Interviewer: What chemical problem does this site pose for a binder?

Designer: The target is a DUF1934 domain-containing protein from Streptococcus, and the binder is a nanobody. The site sets oily side chains among acidic and polar ones, with a proline-rich edge alongside. A binder has to cover the oily surface while still offering partners to the charged and polar groups. The structures and binding effects discussed here are all model predictions, not experimental findings.

Interviewer: These are the sequences at the outset, numbered straight along each chain.
Target: MDIHLRNEIDLDGQIEVVDQQFQVEVKEKDGNLYLIYSNDEAEKVVIKCDEEELVMTRFSTPKSIMRFISGKEAIVTIPTPLGIQHFVTDTKRYQLNRSDQSVQLQYELKGLENQQLFASYDLEISWK
Starting nanobody: EVQLVESGGGLVQAGGSLRLSCVASGIRSGIKIAAWYRQPPGNERDWVATINRGSTYYADSVKGRFTVSRDNAKNTLYLQMNSLEPEDTATYYCWDFLLQIWGQGTLVTVSS

This is the structural model for those sequences.
């Protein structure tokens, strides 16, 4: 079974596309869907989601945790060269379709203190 | 397709220099926030240097020896490595923060 991640990224009006595909293990527990794969760096990635939120954890050193809450902001902590820093994901649209086996996710990445927009993202995740 | 491609690695003697390149292919917006990491044999990937638009930052172990720079016309990130030591032996990777993508890596071997 394969996971497909297609991210359209708006950087100051220029659209960049990052398109990735991996072998995935799919599990369901207590109403949560788990998508488990290894990325090109051989790091384990776990996506945990339900109808309200998605959490993507990359098991790097240090660990990266991205959280997306439908229609809300979430504070995320992303490792940077200057240490762990806080950002905000502002999730504009989130839709899990269990029958189609897909997630549509539209969000902005912002600075925590000044709300500076870094980029806008349109991420589609599918598995089949 | 968007990708990062590193080059310039090789075998060099201690005290020598190398310049690594990271070409951002298919990226029209340019490199804005990017970093170099390295993975020594049998170890985890460690941060080396960052360019954040106009500012540069370095790990303590490479300060004064390594310089990160960017050429926007060539859509390329550079790492100038001087006064190399055997401890600098690693596969070097570039990473773009906003796109969340890695390059394939380029091997640097520093012999004593």
């Amino acid at each position: 079974m394969d996971i497909h991640l297609r991210n359209e990224i708006d950087l100051d009006g220029q659209i960049e596309v990052v398109d990735q595909q991996f072998q995935v293990e799919v599990k369901e527990k207590d109403g949560n869907l788990y998508l488990i794969y290894s990325n090109d760096e051989a790091e384990k990635v776990v996506i945990k989601c339900d109808e309200e939120e998605l959490v993507m954890t990359r098991f790097s050193t240090p660990k990266s945790i991205m959280r997306f809450i439908s229609g809300k902001e979430a504070i995320v902590t992303i490792p940077t060269p200057l240490g762990i820093q806080h950002f905000v994901t502002d999730t504009k649209r989130y839709q899990l379709n269990r029958s189609d086996q897909s997630v549509q996710l539209q969000y902005e990445l912002k600075g925590l203190e000044n709300q500076q927009l870094f980029a806008s993202y349109d991420l589609e995740i599918s598995w089949k | 397709e968007v990708q990062l491609v590193e080059s310039g690695g090789g075998l060099v003697q201690a005290g020598g220099s190398l310049r690594l390149s990271c070409v951002a292919s298919g990226i029209r917006s340019g490199i804005k926030i990017a970093a170099w990491y390295r993975q020594p044999p049998g170890n985890e990937r460690d941060w080396v240097a960052t360019i954040n638009r106009g500012s540069t930052y370095y790990a303590d172990s490479v300060k004064g020896r390594f310089t990160v720079s960017r050429d926007n016309a060539k859509n390329t990130l550079y790492l100038q490595m001087n006064s190399l030591e055997p401890e600098d032996t690693a596969t070097y990777y570039c990473w773009d923060f906003l796109l969340q993508i890695w390059g394939q890596g380029t091997l640097v071997t520093v012999s004593s």
What holds the modelled complex together?

Designer: In the binder's CDR1, Arg28 and Ser29 hydrogen-bond around target Ile15 and Glu16, and Lys32 forms a salt bridge with target Asp12. In CDR3, Phe97, Leu98, Leu99 and Ile101 cover oily target residues, including Leu11, Val18, Ile78 and Phe118. Trp47 and Tyr57 lie near target Pro81 and Leu82.

Interviewer: The first trial takes arginine 53 to tyrosine, in CDR2. What is the arginine doing?

Designer: Very little: it grazes target Gln116 and Phe118. The mutation is predicted to be beneficial, so it is carried forward. Yet Tyr53 only brushes target Asp12, and contacts this slight don't explain the gain.

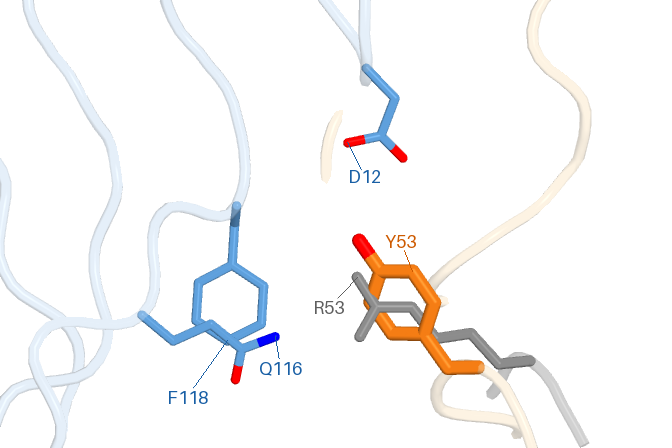
Arginine 53 to tyrosine, with the old side chain in gray, the new one in orange and target Asp12, Gln116 and Phe118 in blue. The close-ups each come from a single predicted structure, whose polar contacts are dashed; only those that persist from model to model count as bonds in the text.

Interviewer: Next come serine 29 to leucine, tyrosine 53 to phenylalanine and tyrosine 57 to phenylalanine, together.

Designer: Ser29 lies against target Leu11, Gln14 and Glu16, and hydrogen-bonds to Glu16 through both backbone and side chain. Tyr53 brushes target Asp12, and Tyr57 rests on target Leu82. The trio is predicted to destabilize the complex severely, and the running best stands. The model can't place this variant reliably, so there are no new contacts to interpret. A bulky, oily leucine may suit the polar surroundings of position 29 poorly, but three mutations share the result.

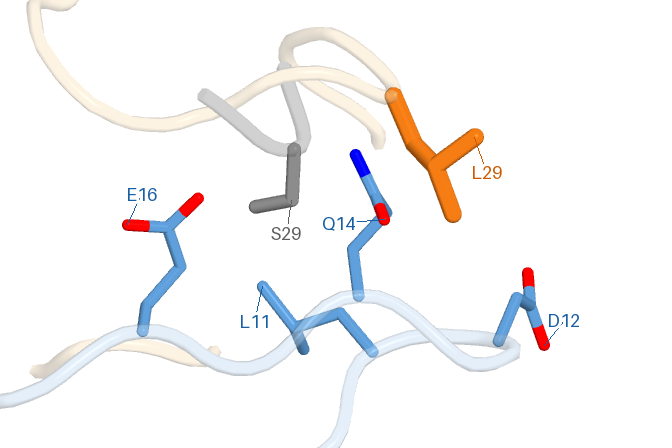
Serine 29 to leucine, near target Leu11, Asp12, Gln14 and Glu16.

Interviewer: Now two larger aromatics: isoleucine 33 to phenylalanine in CDR1 and leucine 99 to phenylalanine in CDR3.

Designer: Ile33 sits against target Phe118, and Leu99 against target Ile9 and Glu16. Predicted binding is reduced, so neither mutation is kept. Phe33 leaves Phe118 for target Gln85 and Phe87. Phe99 spreads over target Ile9, Leu11, Glu16 and Val18, while the binder's Ser29 loses its side-chain hydrogen bond to Glu16. The added bulk at 99 may disturb Ser29, though the pair can't be separated.

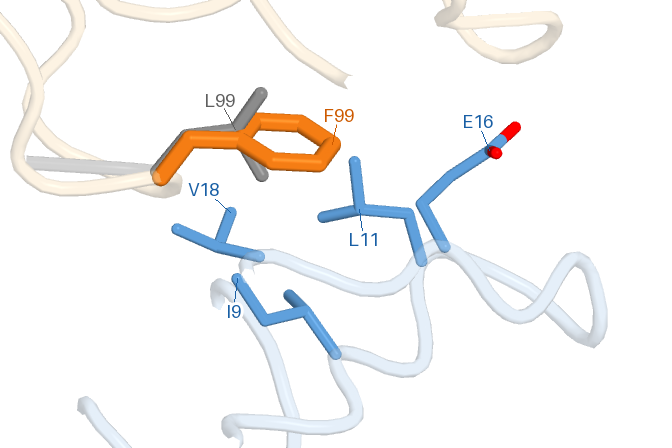
Leucine 99 to phenylalanine, beside target Ile9, Leu11, Glu16 and Val18.

Interviewer: What if isoleucine 33 becomes tryptophan, alongside asparagine 52 to glutamine?

Designer: Ile33 still rests on target Phe118, and Asn52 has no steady contact with the target. This pair is predicted to stabilize the complex and becomes the running best. Trp33 covers both target Phe87 and Phe118, while Gln52 remains without a steady partner. The likely reason is the larger aromatic surface at 33, although the mutations were only tried together.

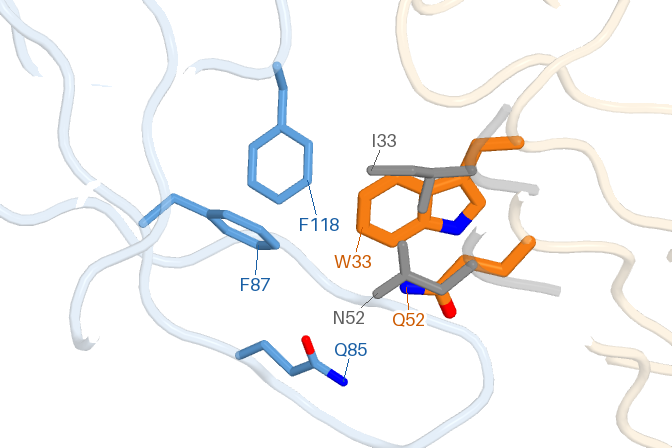
Isoleucine 33 to tryptophan and asparagine 52 to glutamine, with target Gln85, Phe87 and Phe118.

Interviewer: The next trial combines tyrosine 57 to glycine, phenylalanine 97 to glutamine and isoleucine 101 to phenylalanine. What is at stake?

Designer: Tyr57 covers target Leu82, Phe97 lies on target Ile78 and Phe87, and Ile101 meets target Val18. The combination is predicted to be beneficial and is carried forward. Gly57 merely grazes target Pro81, Gln97 keeps Ile78, and Phe101 reaches Gln20 as well as Val18. The whole binder also shifts: Trp33 gains target Ile78, and the backbones of Arg45 and Trp47 hydrogen-bond with that of target Thr61. Trp47 gives up Pro81 in exchange. Phe101's broader oily surface may help, but the shift prevents dividing the credit.

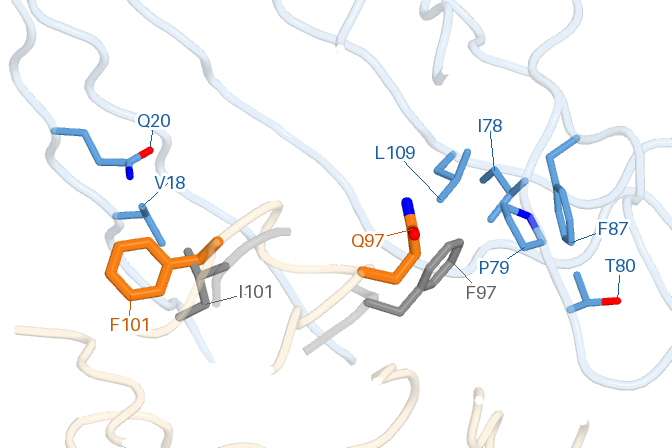
Phenylalanine 97 to glutamine and isoleucine 101 to phenylalanine, near target Val18, Gln20, Ile78, Pro79, Thr80, Phe87 and Leu109.

Interviewer: Then serine 29 to glycine, serine 55 to alanine and threonine 56 to asparagine.

Designer: Ser29 now touches target Leu11 and Gln14 and keeps both hydrogen bonds to Glu16. Ser55 rests on target Pro81, which Thr56 grazes. The set is predicted to be neutral, and the running best stays. Gly29's backbone hydrogen-bonds to target Gln14 instead of Glu16, while Ala55 and Asn56 keep their predecessors' contacts. Serine's side chain may therefore be dispensable here, unless another mutation compensates.

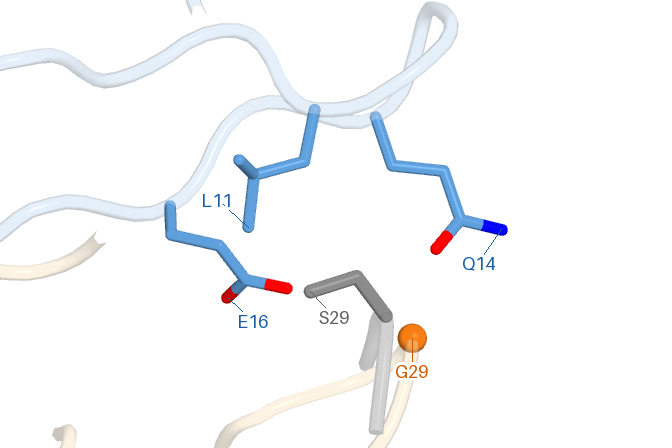
Serine 29 to glycine, facing target Leu11, Gln14 and Glu16.

Interviewer: How about threonine 50 to valine with leucine 98 to tryptophan?

Designer: Thr50 sits on target Pro81. Leu98 covers target Leu11 and Phe118, and its backbone hydrogen-bonds to Tyr121. Predicted binding is greatly reduced, and the running best is unchanged. The model finds no dependable placement for the variant. Tryptophan is much larger than leucine and may not fit at 98, but valine 50 shares the blame.

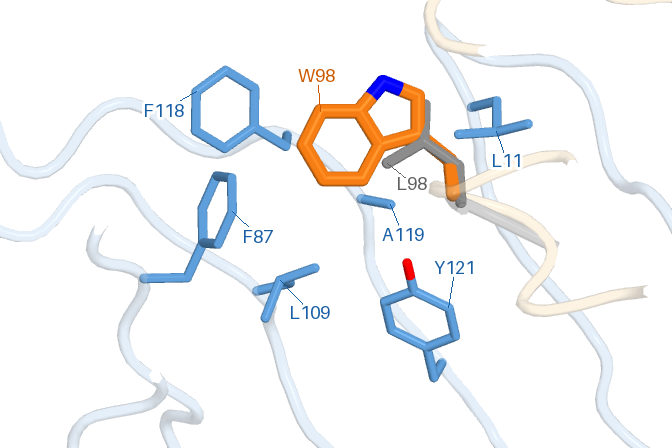
Leucine 98 to tryptophan, among target Leu11, Phe87, Leu109, Phe118, Ala119 and Tyr121.

Interviewer: And glycine 26 to histidine, serine 29 to glutamate and leucine 99 to methionine?

Designer: Gly26 skims target Glu16, Ser29 hydrogen-bonds to it, and Leu99 lies on it and on Ile9. Together the mutations are predicted to be deleterious, so they are dropped. Glu29 touches only target Gln14, having lost both hydrogen bonds to Glu16. Met99 adds Leu11 to leucine's contacts, and His26 still skims Glu16. Repulsion between the negative charges of Glu29 and target Glu16 is a plausible cause.

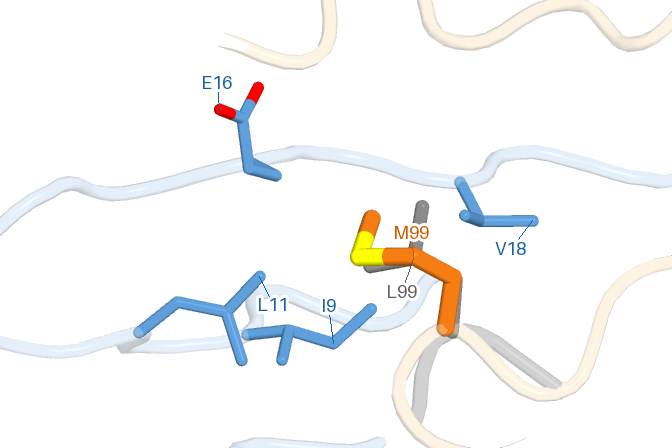
Leucine 99 to methionine, with target Ile9, Leu11, Glu16 and Val18.

Interviewer: Next, arginine 28 to lysine, threonine 50 to isoleucine and serine 55 to arginine.

Designer: Arg28's side chain hydrogen-bonds to the backbone of target Ile15, and its own backbone to Glu16. Thr50 and Ser55 both rest on target Pro81. The trio is predicted to destabilize the complex, leaving the running best in place. Lys28 keeps both hydrogen bonds. Ile50 spreads over target Thr80, Pro81 and Leu82, and Arg55 moves to Leu82, while the binder's Gln52 and Gln97 lose Pro81 and Ile78. The extra bulk in CDR2 may displace those neighbours.

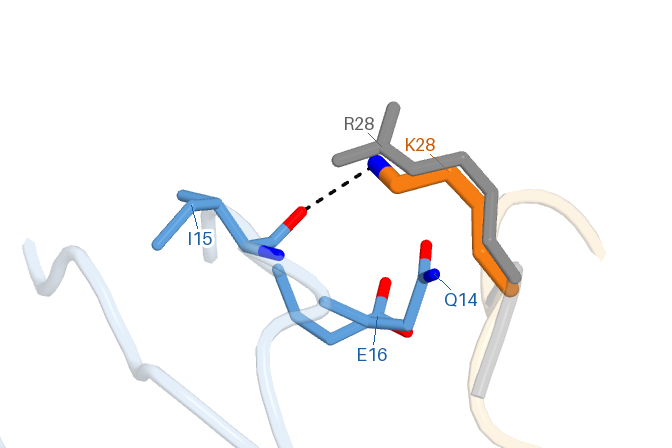
Arginine 28 to lysine, near target Gln14, Ile15 and Glu16.

Interviewer: Serine 29 to leucine now returns alone. Does that settle the earlier question?

Designer: It isolates the mutation. Ser29 still offers its hydrogen bonds to target Glu16 and its contacts with Leu11 and Gln14. Leucine alone is predicted to be strongly deleterious, and the running best holds. Again no reliable placement emerges. Leucine's oily bulk beside polar target groups is the likely problem.

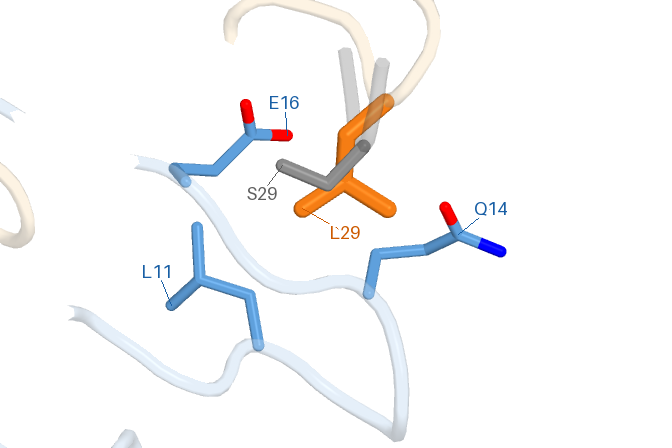
Serine 29 to leucine, laid onto the earlier design's pose beside target Leu11, Gln14 and Glu16.

Interviewer: What about serine 29 to glycine with glycine 57 to aspartate?

Designer: Ser29 has the same contacts as before, and Gly57 only grazes target Pro81. Predicted binding is reduced, so the pair is set aside. Gly29 again hydrogen-bonds through its backbone to target Gln14. Asp57 settles on Pro81, while the binder's Trp47 loses Pro79. Glycine 29 was part of a neutral set earlier, so suspicion leans towards the charge at 57, without proof.

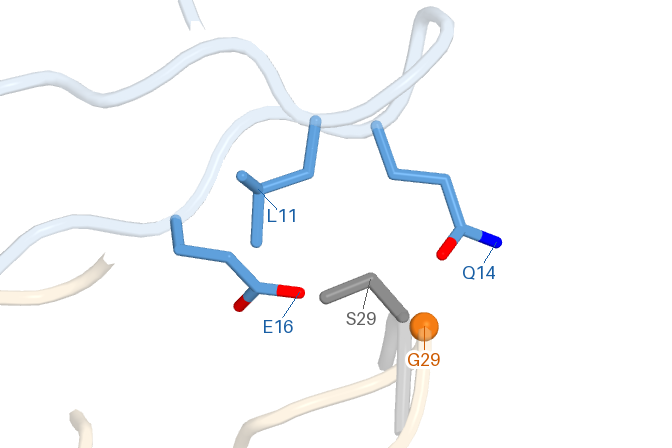
Serine 29 to glycine, with target Leu11, Gln14 and Glu16.

Interviewer: Now glycine 26 to tyrosine, lysine 32 to arginine and leucine 99 to methionine.

Designer: Gly26 skims target Glu16, Lys32 forms the salt bridge with Asp12, and Leu99 covers Ile9 and Glu16. The set is predicted to destabilize the complex severely and isn't kept. Arg32 preserves the salt bridge, Met99 adds target Leu11, and Tyr26 still only skims Glu16. The binder's Ser29 loses its backbone hydrogen bond to Glu16. Tyrosine's bulk at 26 may contribute, but the contacts don't account for so large a drop.

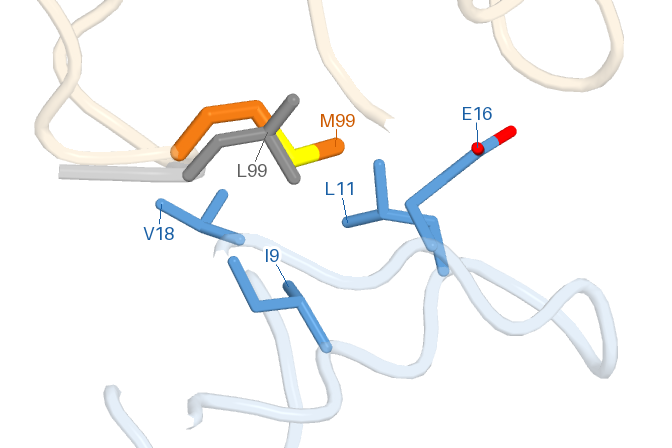
Leucine 99 to methionine, seen against target Ile9, Leu11, Glu16 and Val18.

Interviewer: Serine 29 to alanine, tyrosine 53 to glutamine and serine 55 to arginine come next.

Designer: Ser29 hydrogen-bonds to target Glu16, Tyr53 now lies on Phe118, and Ser55 rests on Pro81. Predicted binding is essentially unchanged, and the running best remains. Ala29 keeps everything except the side-chain hydrogen bond. Gln53 merely grazes target Gln116, and Arg55 stays on Pro81. Alanine's small size probably lets it fit where serine did.

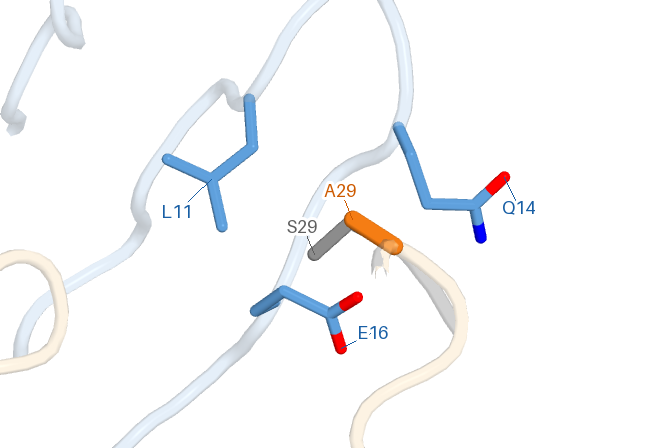
Serine 29 to alanine, near target Leu11, Gln14 and Glu16.

Interviewer: Would serine 29 to asparagine, alone, do better by staying polar?

Designer: Serine's hydrogen bonds to target Glu16 are what it puts at risk. The mutation is predicted to be deleterious, and serine stays. Asn29 still touches target Leu11 and Gln14, and its side chain hydrogen-bonds to Gln14 and to the backbone of Leu11, but both links to Glu16 are gone. Polarity alone seems insufficient; asparagine's greater size may be the handicap.

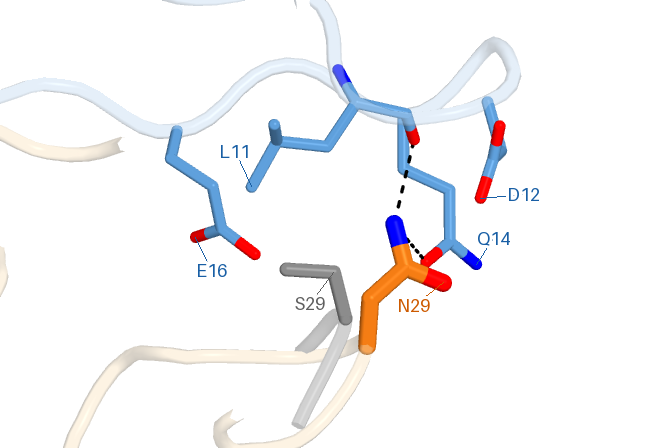
Serine 29 to asparagine, facing target Leu11, Asp12, Gln14 and Glu16.

Interviewer: And arginine 28 to lysine by itself?

Designer: Arg28 holds the backbone of target Ile15 with its side chain and Glu16 with its backbone. The swap is predicted to be neutral, so arginine remains in the running best. Lys28 keeps both hydrogen bonds and rests on target Gln14 and Glu16. The retained positive charge probably explains the tolerance, and it points to the CDR2 mutations in the earlier losing trio.

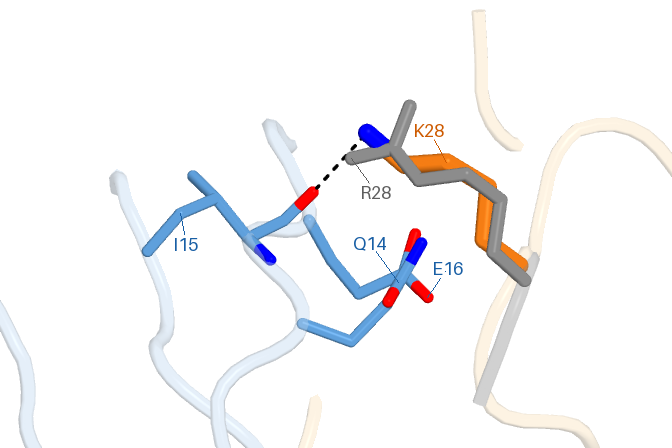
Arginine 28 to lysine, beside target Gln14, Ile15 and Glu16.

Interviewer: CDR3 next: glutamine 97 to isoleucine, leucine 98 to valine and phenylalanine 101 to isoleucine.

Designer: Gln97 lies on target Ile78, Leu98 on Leu11 and Phe118, and Phe101 on Val18 and Gln20. Predicted binding falls sharply, and the running best is untouched. Ile97 keeps its contact, but Val98 loses target Phe118 and Ile101 loses Gln20. The binder's Trp47 also loses its hydrogen bond to Thr61. Smaller side chains at 98 and 101 probably cover too little surface.

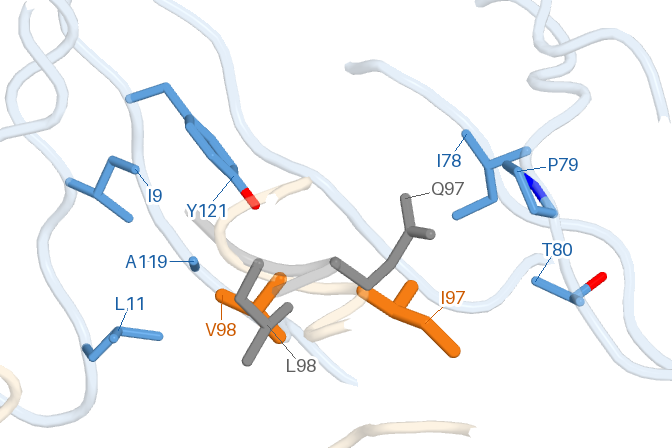
Leucine 98 to valine and glutamine 97 to isoleucine, near target Ile9, Leu11, Ile78, Pro79, Thr80, Ala119 and Tyr121.

Interviewer: Then arginine 28 to serine, glycine 57 to aspartate and glutamine 97 to asparagine.

Designer: Arg28 hydrogen-bonds at target Ile15 and Glu16, Gly57 grazes Pro81, and Gln97 covers Ile78. The trio is predicted to be strongly deleterious and goes no further. Ser28 loses Ile15 but hydrogen-bonds to target Gln14 and Glu16. Asp57 grazes Leu82, and Asn97 has only marginal contact with Ile78 and Tyr121. Losing the positive charge beside Glu16 may hurt, though the mutations can't be ranked.

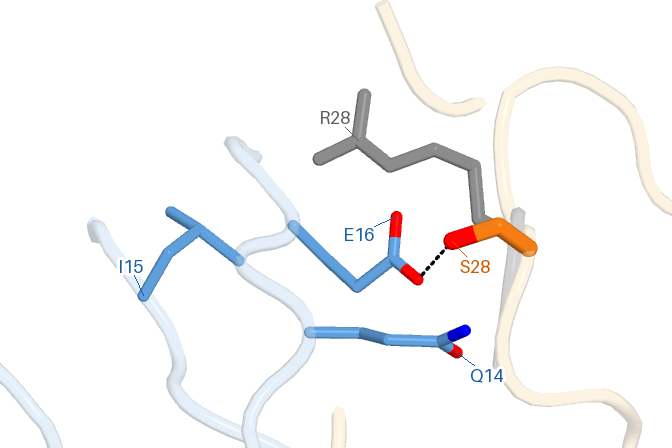
Arginine 28 to serine, with target Gln14, Ile15 and Glu16.

Interviewer: What about tryptophan 33 to phenylalanine, glycine 57 to tyrosine and phenylalanine 101 to isoleucine?

Designer: Trp33 spans target Ile78, Phe87 and Phe118, Gly57 grazes Pro81, and Phe101 covers Val18 and Gln20. Together they are predicted to destabilize the complex severely, so the running best stands. Phe33 keeps only Phe87, and Ile101 only Val18. Tyr57 gains Pro81, but the binder's Gln52 and Ser55 lose it. Reduced aromatic coverage at 33 and 101 is a likely contributor.

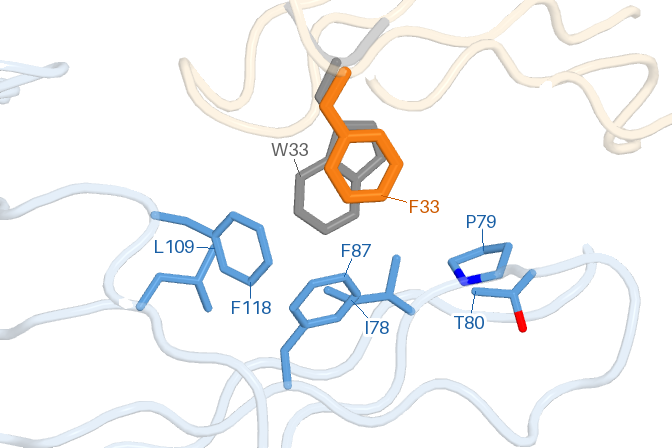
Tryptophan 33 to phenylalanine, among target Ile78, Pro79, Thr80, Phe87, Leu109 and Phe118.

Interviewer: And isoleucine 27 to phenylalanine, arginine 28 to tyrosine and glycine 57 to isoleucine?

Designer: Ile27 grazes target Glu16, Arg28 makes its usual hydrogen bonds, and Gly57 skims Pro81. Predicted binding is greatly reduced, and the mutations are rejected. Phe27 changes little. Tyr28 keeps its backbone hydrogen bond to target Glu16 but loses the side-chain one to Ile15. Ile57 settles on Pro81, while the binder's Trp47 and Gln97 lose Pro79 and Ile78. The missing positive charge at 28 may matter, but nothing isolates it.

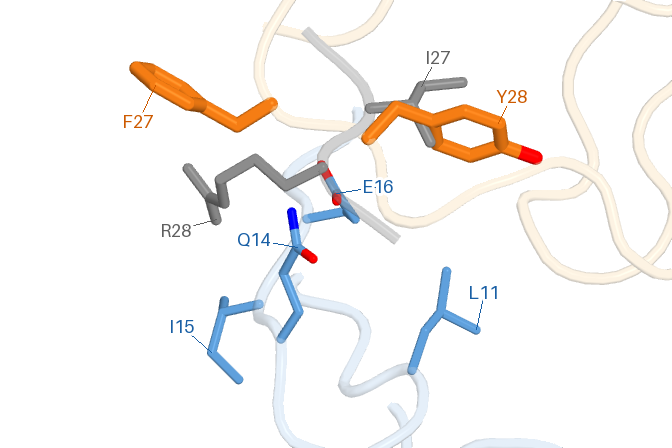
Arginine 28 to tyrosine and isoleucine 27 to phenylalanine, near target Leu11, Gln14, Ile15 and Glu16.

Interviewer: Which design is best overall?

Designer: The one carrying Trp33, Gln52, Tyr53, Gly57, Gln97 and Phe101, first assembled when glycine 57, glutamine 97 and phenylalanine 101 came in. It is predicted to bind far better than the start.
Final nanobody: EVQLVESGGGLVQAGGSLRLSCVASGIRSGIKWAAWYRQPPGNERDWVATIQYGSTGYADSVKGRFTVSRDNAKNTLYLQMNSLEPEDTATYYCWDQLLQFWGQGTLVTVSS

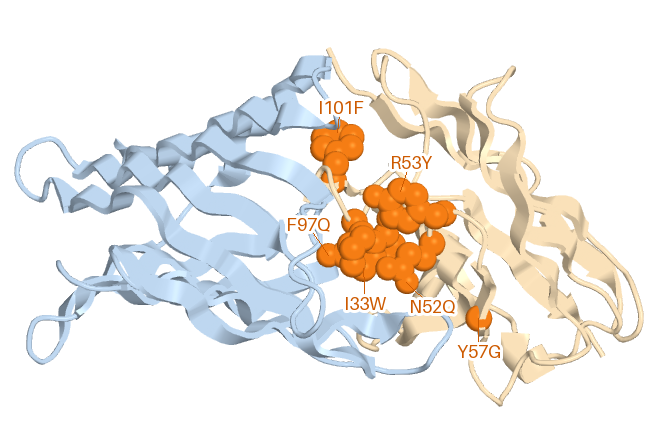
The whole final complex, with the target in pale blue, the binder in pale orange and the side chains that differ from the start as orange spheres.

Interviewer: So what does this target want from a binder?

Designer: The predictions favor a small residue at 29, beside target Glu16. Serine is in the best design, and alanine and glycine appear in neutral sets. Leucine and asparagine each fail alone, and glutamate fails in company. At 28 they favor a positive charge: lysine matches arginine, while serine and tyrosine occur only in losing sets. Lys32 supplies the salt bridge to target Asp12.

For the oily surface, they favor tryptophan at 33, leucine at 98 and 99, and phenylalanine at 101. Phenylalanine at 33, tryptophan or valine at 98, and phenylalanine or methionine at 99 all sit in losing combinations, so those lessons are less certain. Glutamine at 97 looks suitable against target Ile78, again without an isolated test.

Along the proline edge, restraint looks wise. Glycine at 57 belongs to the best design, and every set replacing it loses. Valine or isoleucine at 50 also appears only in losing sets. Above all, added contacts are no guarantee: several variants gain them and are still predicted to bind less well.